Q: The target is the BRCT domain of Chlamydia felis DNA ligase: RASASCQGKTFVITGSLEKMTRSEAEASIRNCGGKVGSSVSKSINYLVVGKDPGSKLKKAQELQIPILNESDLLKILYPN

The starting binder is an antibody Fv, numbered sequentially along each chain: VH: QVQLQESGAEVMKPGASVKISCKATGYTFTDYVIEWMKQRPGGGLEYIGEIFPRNGGTYYNEKFKGKATFTADTSSNTAYMQLSSLTSEDSAVYYCARGLPLIDYWGQGTTLTVSS VL: DIELTQSPATLSVTPGDSVSLSCRASQSILNYLHWYQQKSHEPPRLLIKYTVMKASGIPSRFSGSGSGTDFTLSINSVETEDFGMYFCGQNEKLPYTFGGGTKLEIK

Structure prediction before any mutation:
């Protein structure tokens, strides 16, 4: 049974996550109704930032895109 | 504009329970977390925990497990915190705030006084 | 829990002085350090997010710097409306924590 917690939201992931692979995180986002993008733009809702993020972090800050860490993403993906 | 309106000040006796409300306006209630904080007179801020109205998920700081209980009503855009088994140590100002990704907008605070 | 230690506890200054407030974390919180201002009888107000980014409507005299464990809030040419309490807070790891505050008061 898929969650709707991510419905209507587009995520971009940068850096290495601690508890999930990038592929696992992307699949989980899609499973909860979200979309995964490849680049940071004003049209995305969130940048998920792991360890050693690249240029996407700076671009998200410049565009004022909300920045989530892995713990924040898990709140959206998995209640409790 | 984003606004969080908390319920009014409370004076309670030890052993009672109280429920503080936090009504959100000016944003999509289910897109953000509601955070709860405690501030004693002259003291710093303590994080109690949070609720995500979209899915009902909660986190409680270990110090407040069994003391605080969060709920949210998405039909009224209102979050609630219940504090149980009140003691004088619970006397404080309690804030709700909007979170995810960070705590940005705060309610006006609810003063709770617990006295005999 | 991540402890945030603010110093000094009280900073007495004259309007027009420039000041720096310190916040030190017990372990790295990367750039997940935010600054809040709390005036008497008011709720906290977000000033600086993610160490360096001014929140909407915050005067240019406020700036933030630092990384990892050592963070600074700077106020160039303090104005009378700036007096009050300043708190740092971190959201790198749950439970979120706040510093004990620095009181900025008129000399």
């Amino acid at each position: 049974r898929a969650s709707a917690s991510c419905q209507g939201k587009t995520f971009v992931i940068t850096g290495s996550l601690e508890k999930m692979t990038r592929s696992e995180a992307e699949a989980s986002i899609r499973n909860c109704g979200g979309k995964v993008g490849s680049s940071v733009s004003k049209s995305i809702n969130y940048l998920v930032v792991g360890k050693d993020p690249g240029s996407k972090l700076k671009k998200a800050q410049e565009l004022q895109i909300p920045i989530l860490n892995e713990s924040d993403l898990l709140k959206i993906l998995y209640p409790n | 504009q984003v606004q969080l309106q908390e319920s009014g000040a409370e004076v309670m006796k030890p052993g009672a329970s109280v429920k503080i409300s936090c009504k959100a306006t000016g944003y999509t209630f289910t897109d953000y977390v509601i955070e709860w904080m405690k501030q004693r007179p002259g003291g710093g801020l303590e994080y109690i925990g949070e609720i995500f109205p979209r899915n009902g998920g909660t986190y409680y700081n270990e110090k407040f497990k069994g003391k605080a209980t969060f709920t949210a009503d998405t039909s009224s855009n209102t979050a609630y915190m219940q504090l149980s088994s009140l003691t004088s140590e619970d006397s404080a100002v309690y804030y709700c705030a909007r979170g995810l990704p960070l705590i940005d907008y705060w309610g006006q605070g609810t003063t709770l006084t617990v006295s005999s | 829990d991540i402890e945030l230690t603010q110093s000094p506890a009280t900073l007495s200054v004259t309007p027009g002085d420039s000041v720096s407030l310190s916040c030190r974390a017990s372990q790295s919180i990367l750039n997940y350090l935010h600054w809040y201002q709390q005036k008497s009888h008011e709720p906290p107000r977000l000033l600086i997010k993610y160490t360096v980014m001014k929140a909407s409507g915050i005067p240019s005299r406020f700036s933030g710097s630092g990384s990892g464990t050592d963070f600074t809030l700077s106020i160039n040419s303090v104005e009378t409306e700036d007096f009050g309490m300043y708190f740092c807070g971190q959201n790198e790891k749950l439970p979120y924590t706040f510093g004990g505050g620095t009181k900025l008061e008129i000399k």

How does it sit?

A: Nothing here is measured in a lab; every structure and outcome is a computed prediction. Heavy-chain D31 and E50 form salt bridges with target K9 and K75 respectively, while heavy-chain L100 rests against target L68, D72 and I76. Light-chain Y50 hydrogen-bonds to the target's I67 backbone, and light-chain Y96 to target K75.

Q: In the first trial, is heavy-chain R54->P + heavy-chain G57->R + light-chain Y96->P affinity-enhancing, affinity-reducing or affinity-neutral?

A: Strongly affinity-reducing, as predicted. Proline cannot reproduce the old side chains' hydrogen bonds to target S5 and K75, but no reliable pose emerges to single out a cause.

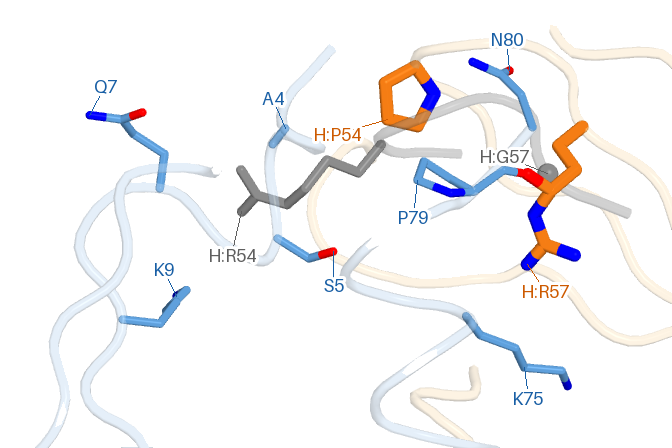
Heavy-chain R54->P + G57->R near target S5, K9 and P79, with old side chains gray, new ones orange and target residues blue. Here and below, any dashes link polar atoms that lie close in one sampled model; the text follows the consensus of the predictions, so the two can differ.

Q: Does light-chain Y50->I enhance binding?

A: No, it greatly reduces predicted binding, leaving the placement uncertain. Isoleucine lacks the hydroxyl that bonds to the target's I67 backbone, which may matter in this design.

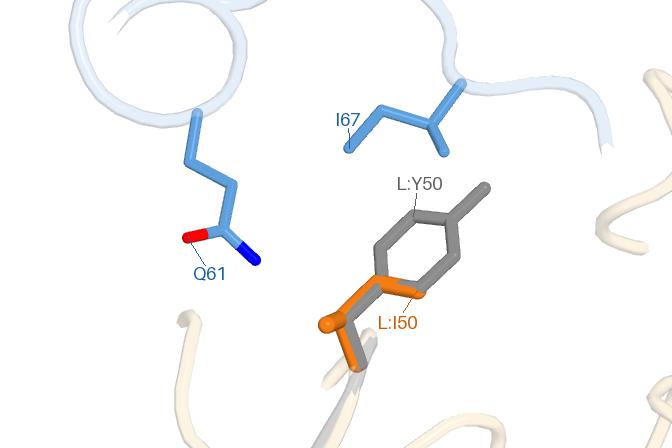
Light-chain Y50->I, overlaid on the earlier pose, beside target Q61 and I67.

Q: Does heavy-chain D31->N + heavy-chain G57->R + light-chain N31->E improve binding, or is it a liability?

A: It's a major predicted liability, with no dependable pose. Heavy-chain D31 loses the charge that pairs with target K9, though either other replacement could contribute.

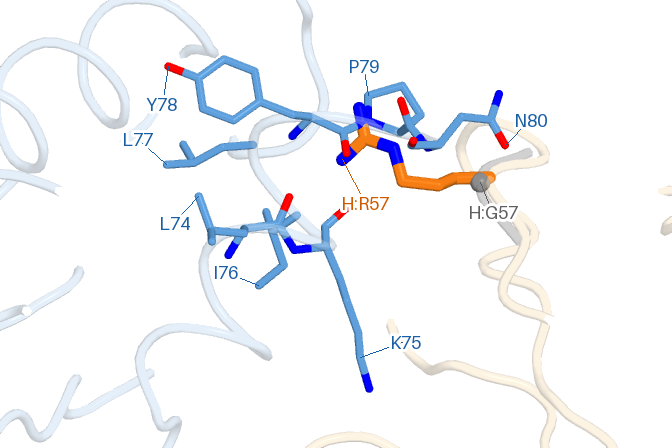
Heavy-chain G57->R, overlaid on the earlier pose, near target P79 and N80.

Q: With heavy-chain N55->D + light-chain Y50->F + light-chain N91->S, does the binder become less sticky?

A: Yes, it is modelled as far less sticky and cannot be placed confidently. Losing hydrogen-bond donors to the target backbone at K75 and I67 is a possible reason.

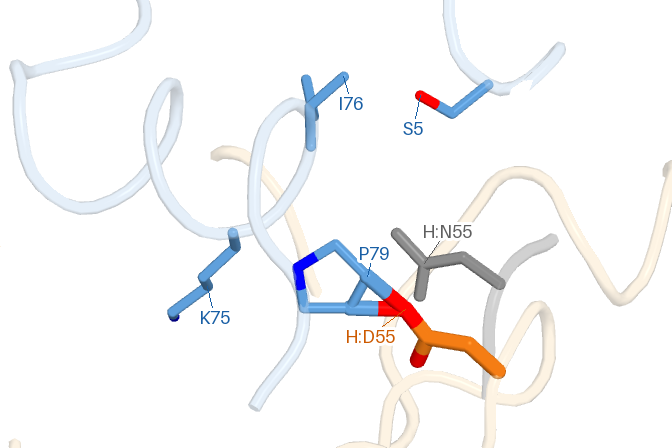
Heavy-chain N55->D near target K75 and P79.

Q: How would you categorise heavy-chain T58->S?

A: Affinity-reducing in the prediction. Serine lacks only a methyl group, yet this position's backbone bond to target N80 disappears, as does heavy-chain N55's bond to target K75. Threonine's branching may steady the loop.

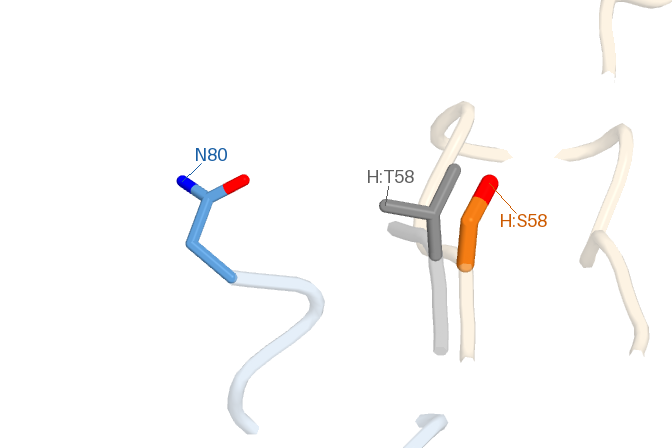
Heavy-chain T58->S beside target N80.

Q: Does heavy-chain N55->V + heavy-chain G57->K + light-chain Y32->F enhance binding?

A: Yes, predicted binding improves, and this displaces the start as the best design so far. Where tyrosine meets only target N69, light-chain F32 also reaches V49, I67 and L68, a nonpolar patch that plausibly suits a ring without a hydroxyl. Heavy-chain V55 keeps contact with target P79 but loses the K75 bond, and heavy-chain K57 only grazes the target. The pose shifts and the salt bridge to target K9 goes, so the credit is hard to assign.

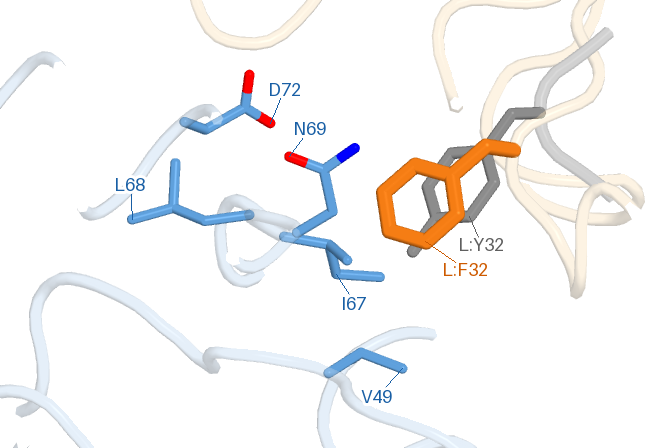
Light-chain Y32->F among target V49, I67, L68 and N69.

Q: Is heavy-chain V33->L an improvement or a liability?

A: A severe predicted liability, with no trustworthy pose. The valine has no stable target contact, so the contacts don't explain it.

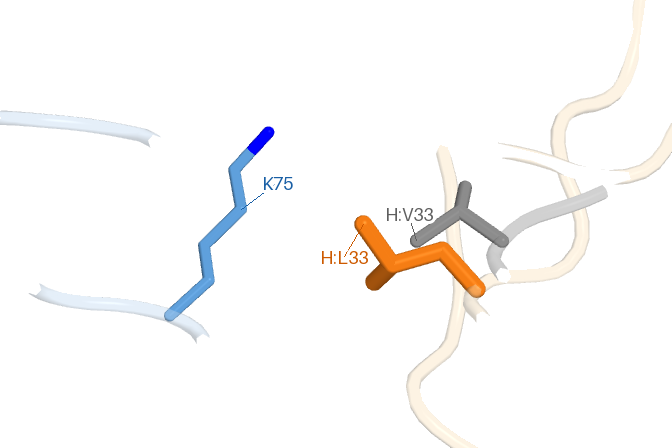
Heavy-chain V33->L near target K75.

Q: Does heavy-chain L100->K + light-chain F32->Y + light-chain M53->V make the binder less sticky?

A: Yes, much less sticky by prediction, and its placement is unresolved. All three original residues touch the target: at D72, the nonpolar patch, and Q61 and Q64 respectively. Added charge, a restored hydroxyl or shorter reach could each be responsible.

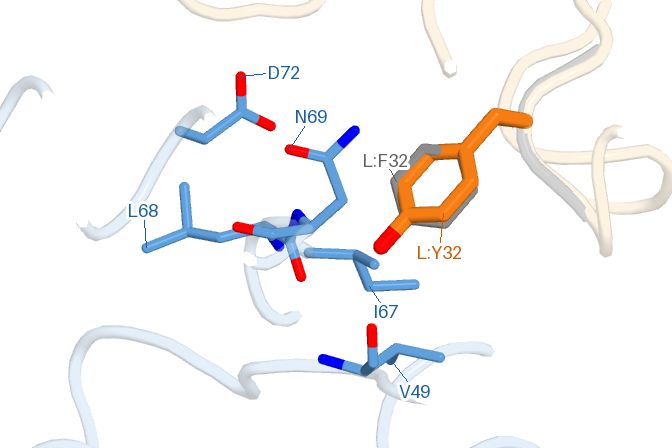
Light-chain F32->Y, overlaid on the earlier pose, near target V49, I67, L68 and N69.

Q: Which affinity category fits heavy-chain P101->N?

A: Affinity-reducing, as computed. Asparagine keeps contact with target L68 and adds a hydrogen bond to the target's I67 backbone, but heavy-chain L100 loses target D72. Proline's rigidity may be worth more than the new bond.

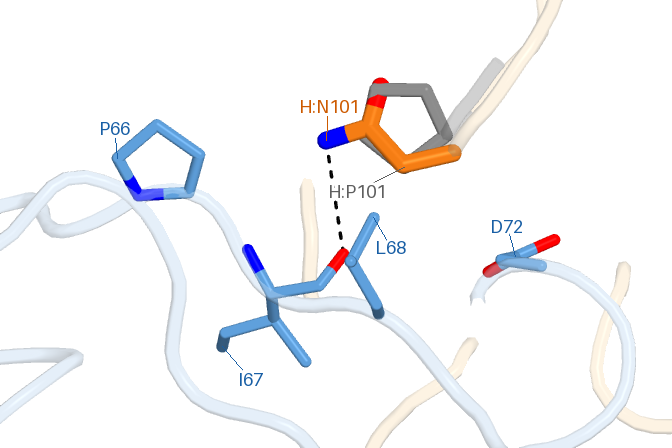
Heavy-chain P101->N near target I67, L68 and D72.

Q: On the current design, does light-chain Y50->I enhance binding?

A: Yes, it greatly enhances predicted binding and is carried forward. Isoleucine stays against target I67, although the hydrogen bonds to I67 and Q61 go. Heavy-chain L100 gains target I76, and light-chain K93 forms a salt bridge with target E18. The same replacement hurts the starting design, so the shifted pose probably changes what fits here.

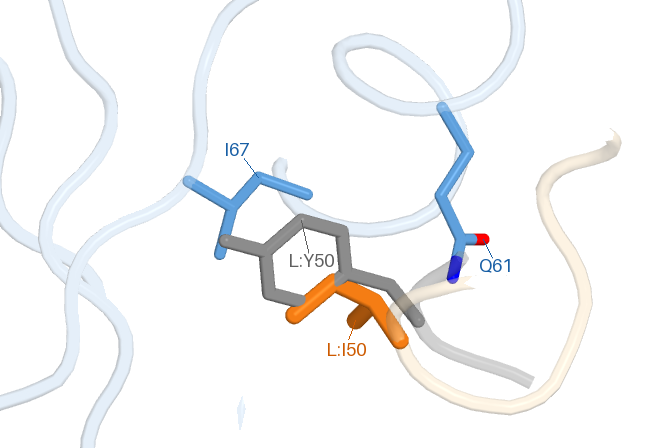
Light-chain Y50->I beside target Q61 and I67.

Q: Does heavy-chain R54->I + V55->N + L100->T improve binding, or is it a liability?

A: It's a large predicted liability, without a convincing pose. Heavy-chain R54 only brushes the target, but V55 lies against target P79 and N80, and L100 against target D72, K75 and I76. More polar side chains may weaken that packing.

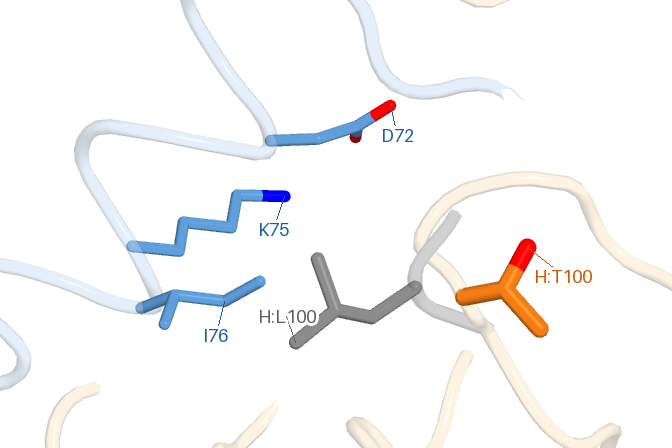
Heavy-chain L100->T, overlaid on the earlier pose, near target D72, K75 and I76.

Q: With heavy-chain Y32->N + heavy-chain V33->L + light-chain V52->T, is the binder less sticky?

A: No, it is predicted to be stickier and becomes the best design so far. Light-chain T52's hydroxyl turns simple contact with target Q61 into a hydrogen bond. Heavy-chain L33 settles against target K75, which valine only skims, while heavy-chain position 32 has no lasting contact either way. Since V33->L alone hurts an earlier design, its effect appears to depend on context.

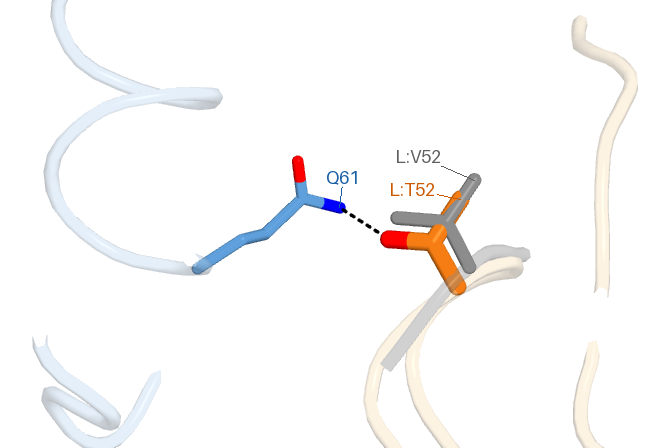
Light-chain V52->T beside target Q61.

Q: How would you categorise light-chain I50->V?

A: About affinity-neutral in the prediction, so isoleucine stays. The smaller valine loses the backbone bond to target Q61 but still reaches target I67, which may suffice.

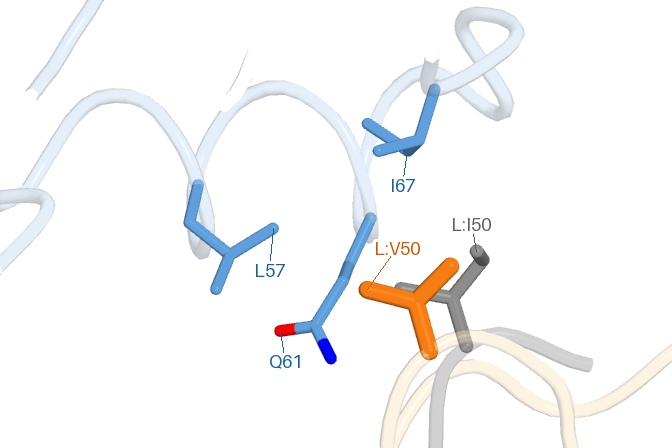
Light-chain I50->V near target L57, Q61 and I67.

Q: Does light-chain I50->L enhance binding?

A: No, predicted binding drops sharply, and no clear pose remains. Leucine branches farther from the backbone than isoleucine or valine, so it may fit poorly against target I67.

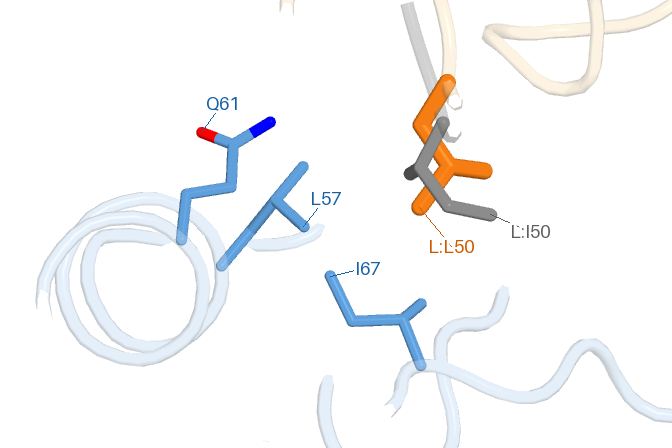
Light-chain I50->L near target L57, Q61 and I67.

Q: Is heavy-chain P101->Y + light-chain N91->I + light-chain Y96->R an improvement or a liability?

A: A serious predicted liability, with the placement in doubt. Tyrosine may crowd target L68, isoleucine may disturb the backbone bond to target N69, and arginine replaces a hydrogen-bond partner of target K75 with a like charge. This trial cannot separate them.

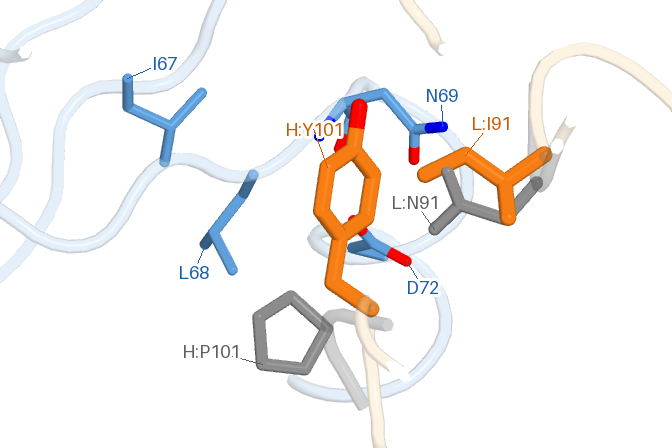
Heavy-chain P101->Y + light-chain N91->I, overlaid on the earlier pose, near target L68 and N69.

Q: Does heavy-chain F52->A make the binder less sticky?

A: No, it is modelled as about equally sticky, and phenylalanine stays. The ring's contact with target P79 vanishes, suggesting it contributes little.

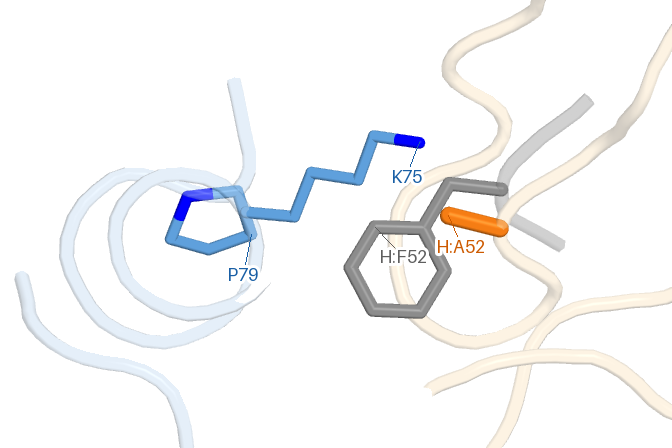
Heavy-chain F52->A near target K75 and P79.

Q: Which affinity category fits light-chain N31->V?

A: Affinity-enhancing by prediction, and it is kept. Both side chains touch target L57, but nonpolar valine probably suits that leucine better than an amide does.

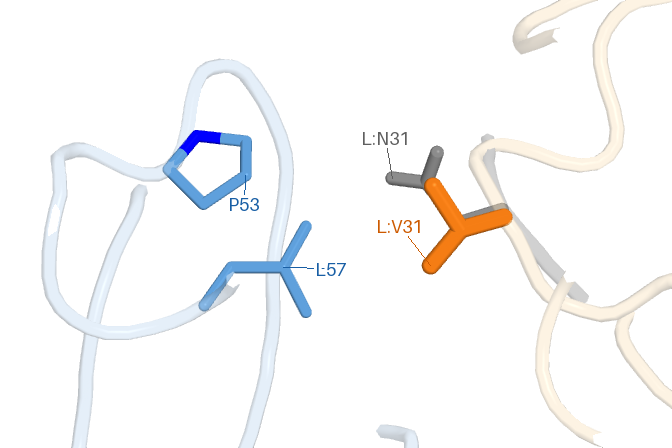
Light-chain N31->V near target P53 and L57.

Q: Which design is best overall?

A: The one carrying heavy-chain Y32->N + V33->L + N55->V + G57->K and light-chain N31->V + Y32->F + Y50->I + V52->T. Its interface is confidently modelled, and its predicted binding is far better than the start's: VH: QVQLQESGAEVMKPGASVKISCKATGYTFTDNLIEWMKQRPGGGLEYIGEIFPRVGKTYYNEKFKGKATFTADTSSNTAYMQLSSLTSEDSAVYYCARGLPLIDYWGQGTTLTVSS VL: DIELTQSPATLSVTPGDSVSLSCRASQSILVFLHWYQQKSHEPPRLLIKITTMKASGIPSRFSGSGSGTDFTLSINSVETEDFGMYFCGQNEKLPYTFGGGTKLEIK

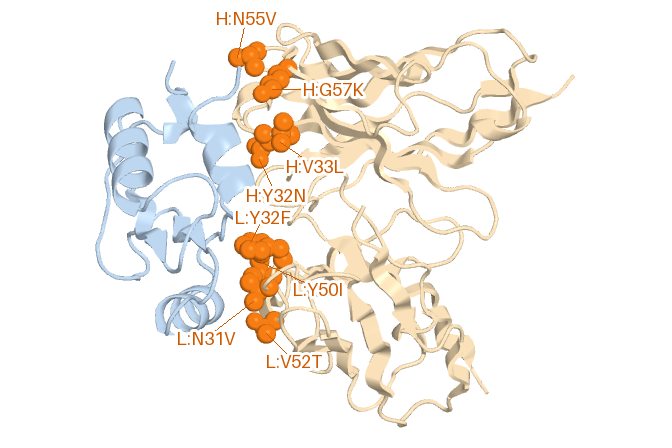
The whole final complex, with the target pale blue, the binder pale orange and side chains that differ from the start as orange spheres.

Q: What does this target want from a binder?

A: The predictions favor nonpolar side chains over its hydrophobic residues. On the light chain, that means V31 against target L57, F32 against target V49, I67 and L68, and isoleucine or valine at 50 against target I67. On the heavy chain, it means L100 against target I76, P101 against target L68 and V55 against target P79, while the binder's F52 ring seems dispensable.

The favored design surrounds these with polar partners: heavy-chain E50 and light-chain Y96 for target K75, and light-chain T52, E92 and K93 for target Q61, N69 and E18 respectively, though none is tested alone.

The predictions argue against leucine at light-chain 50, asparagine at heavy-chain 101, serine at heavy-chain 58 and, less certainly, polar or charged residues at heavy-chain 100. They also caution against assuming that an extra hydrogen bond helps, or that a replacement behaves the same once the pose has moved.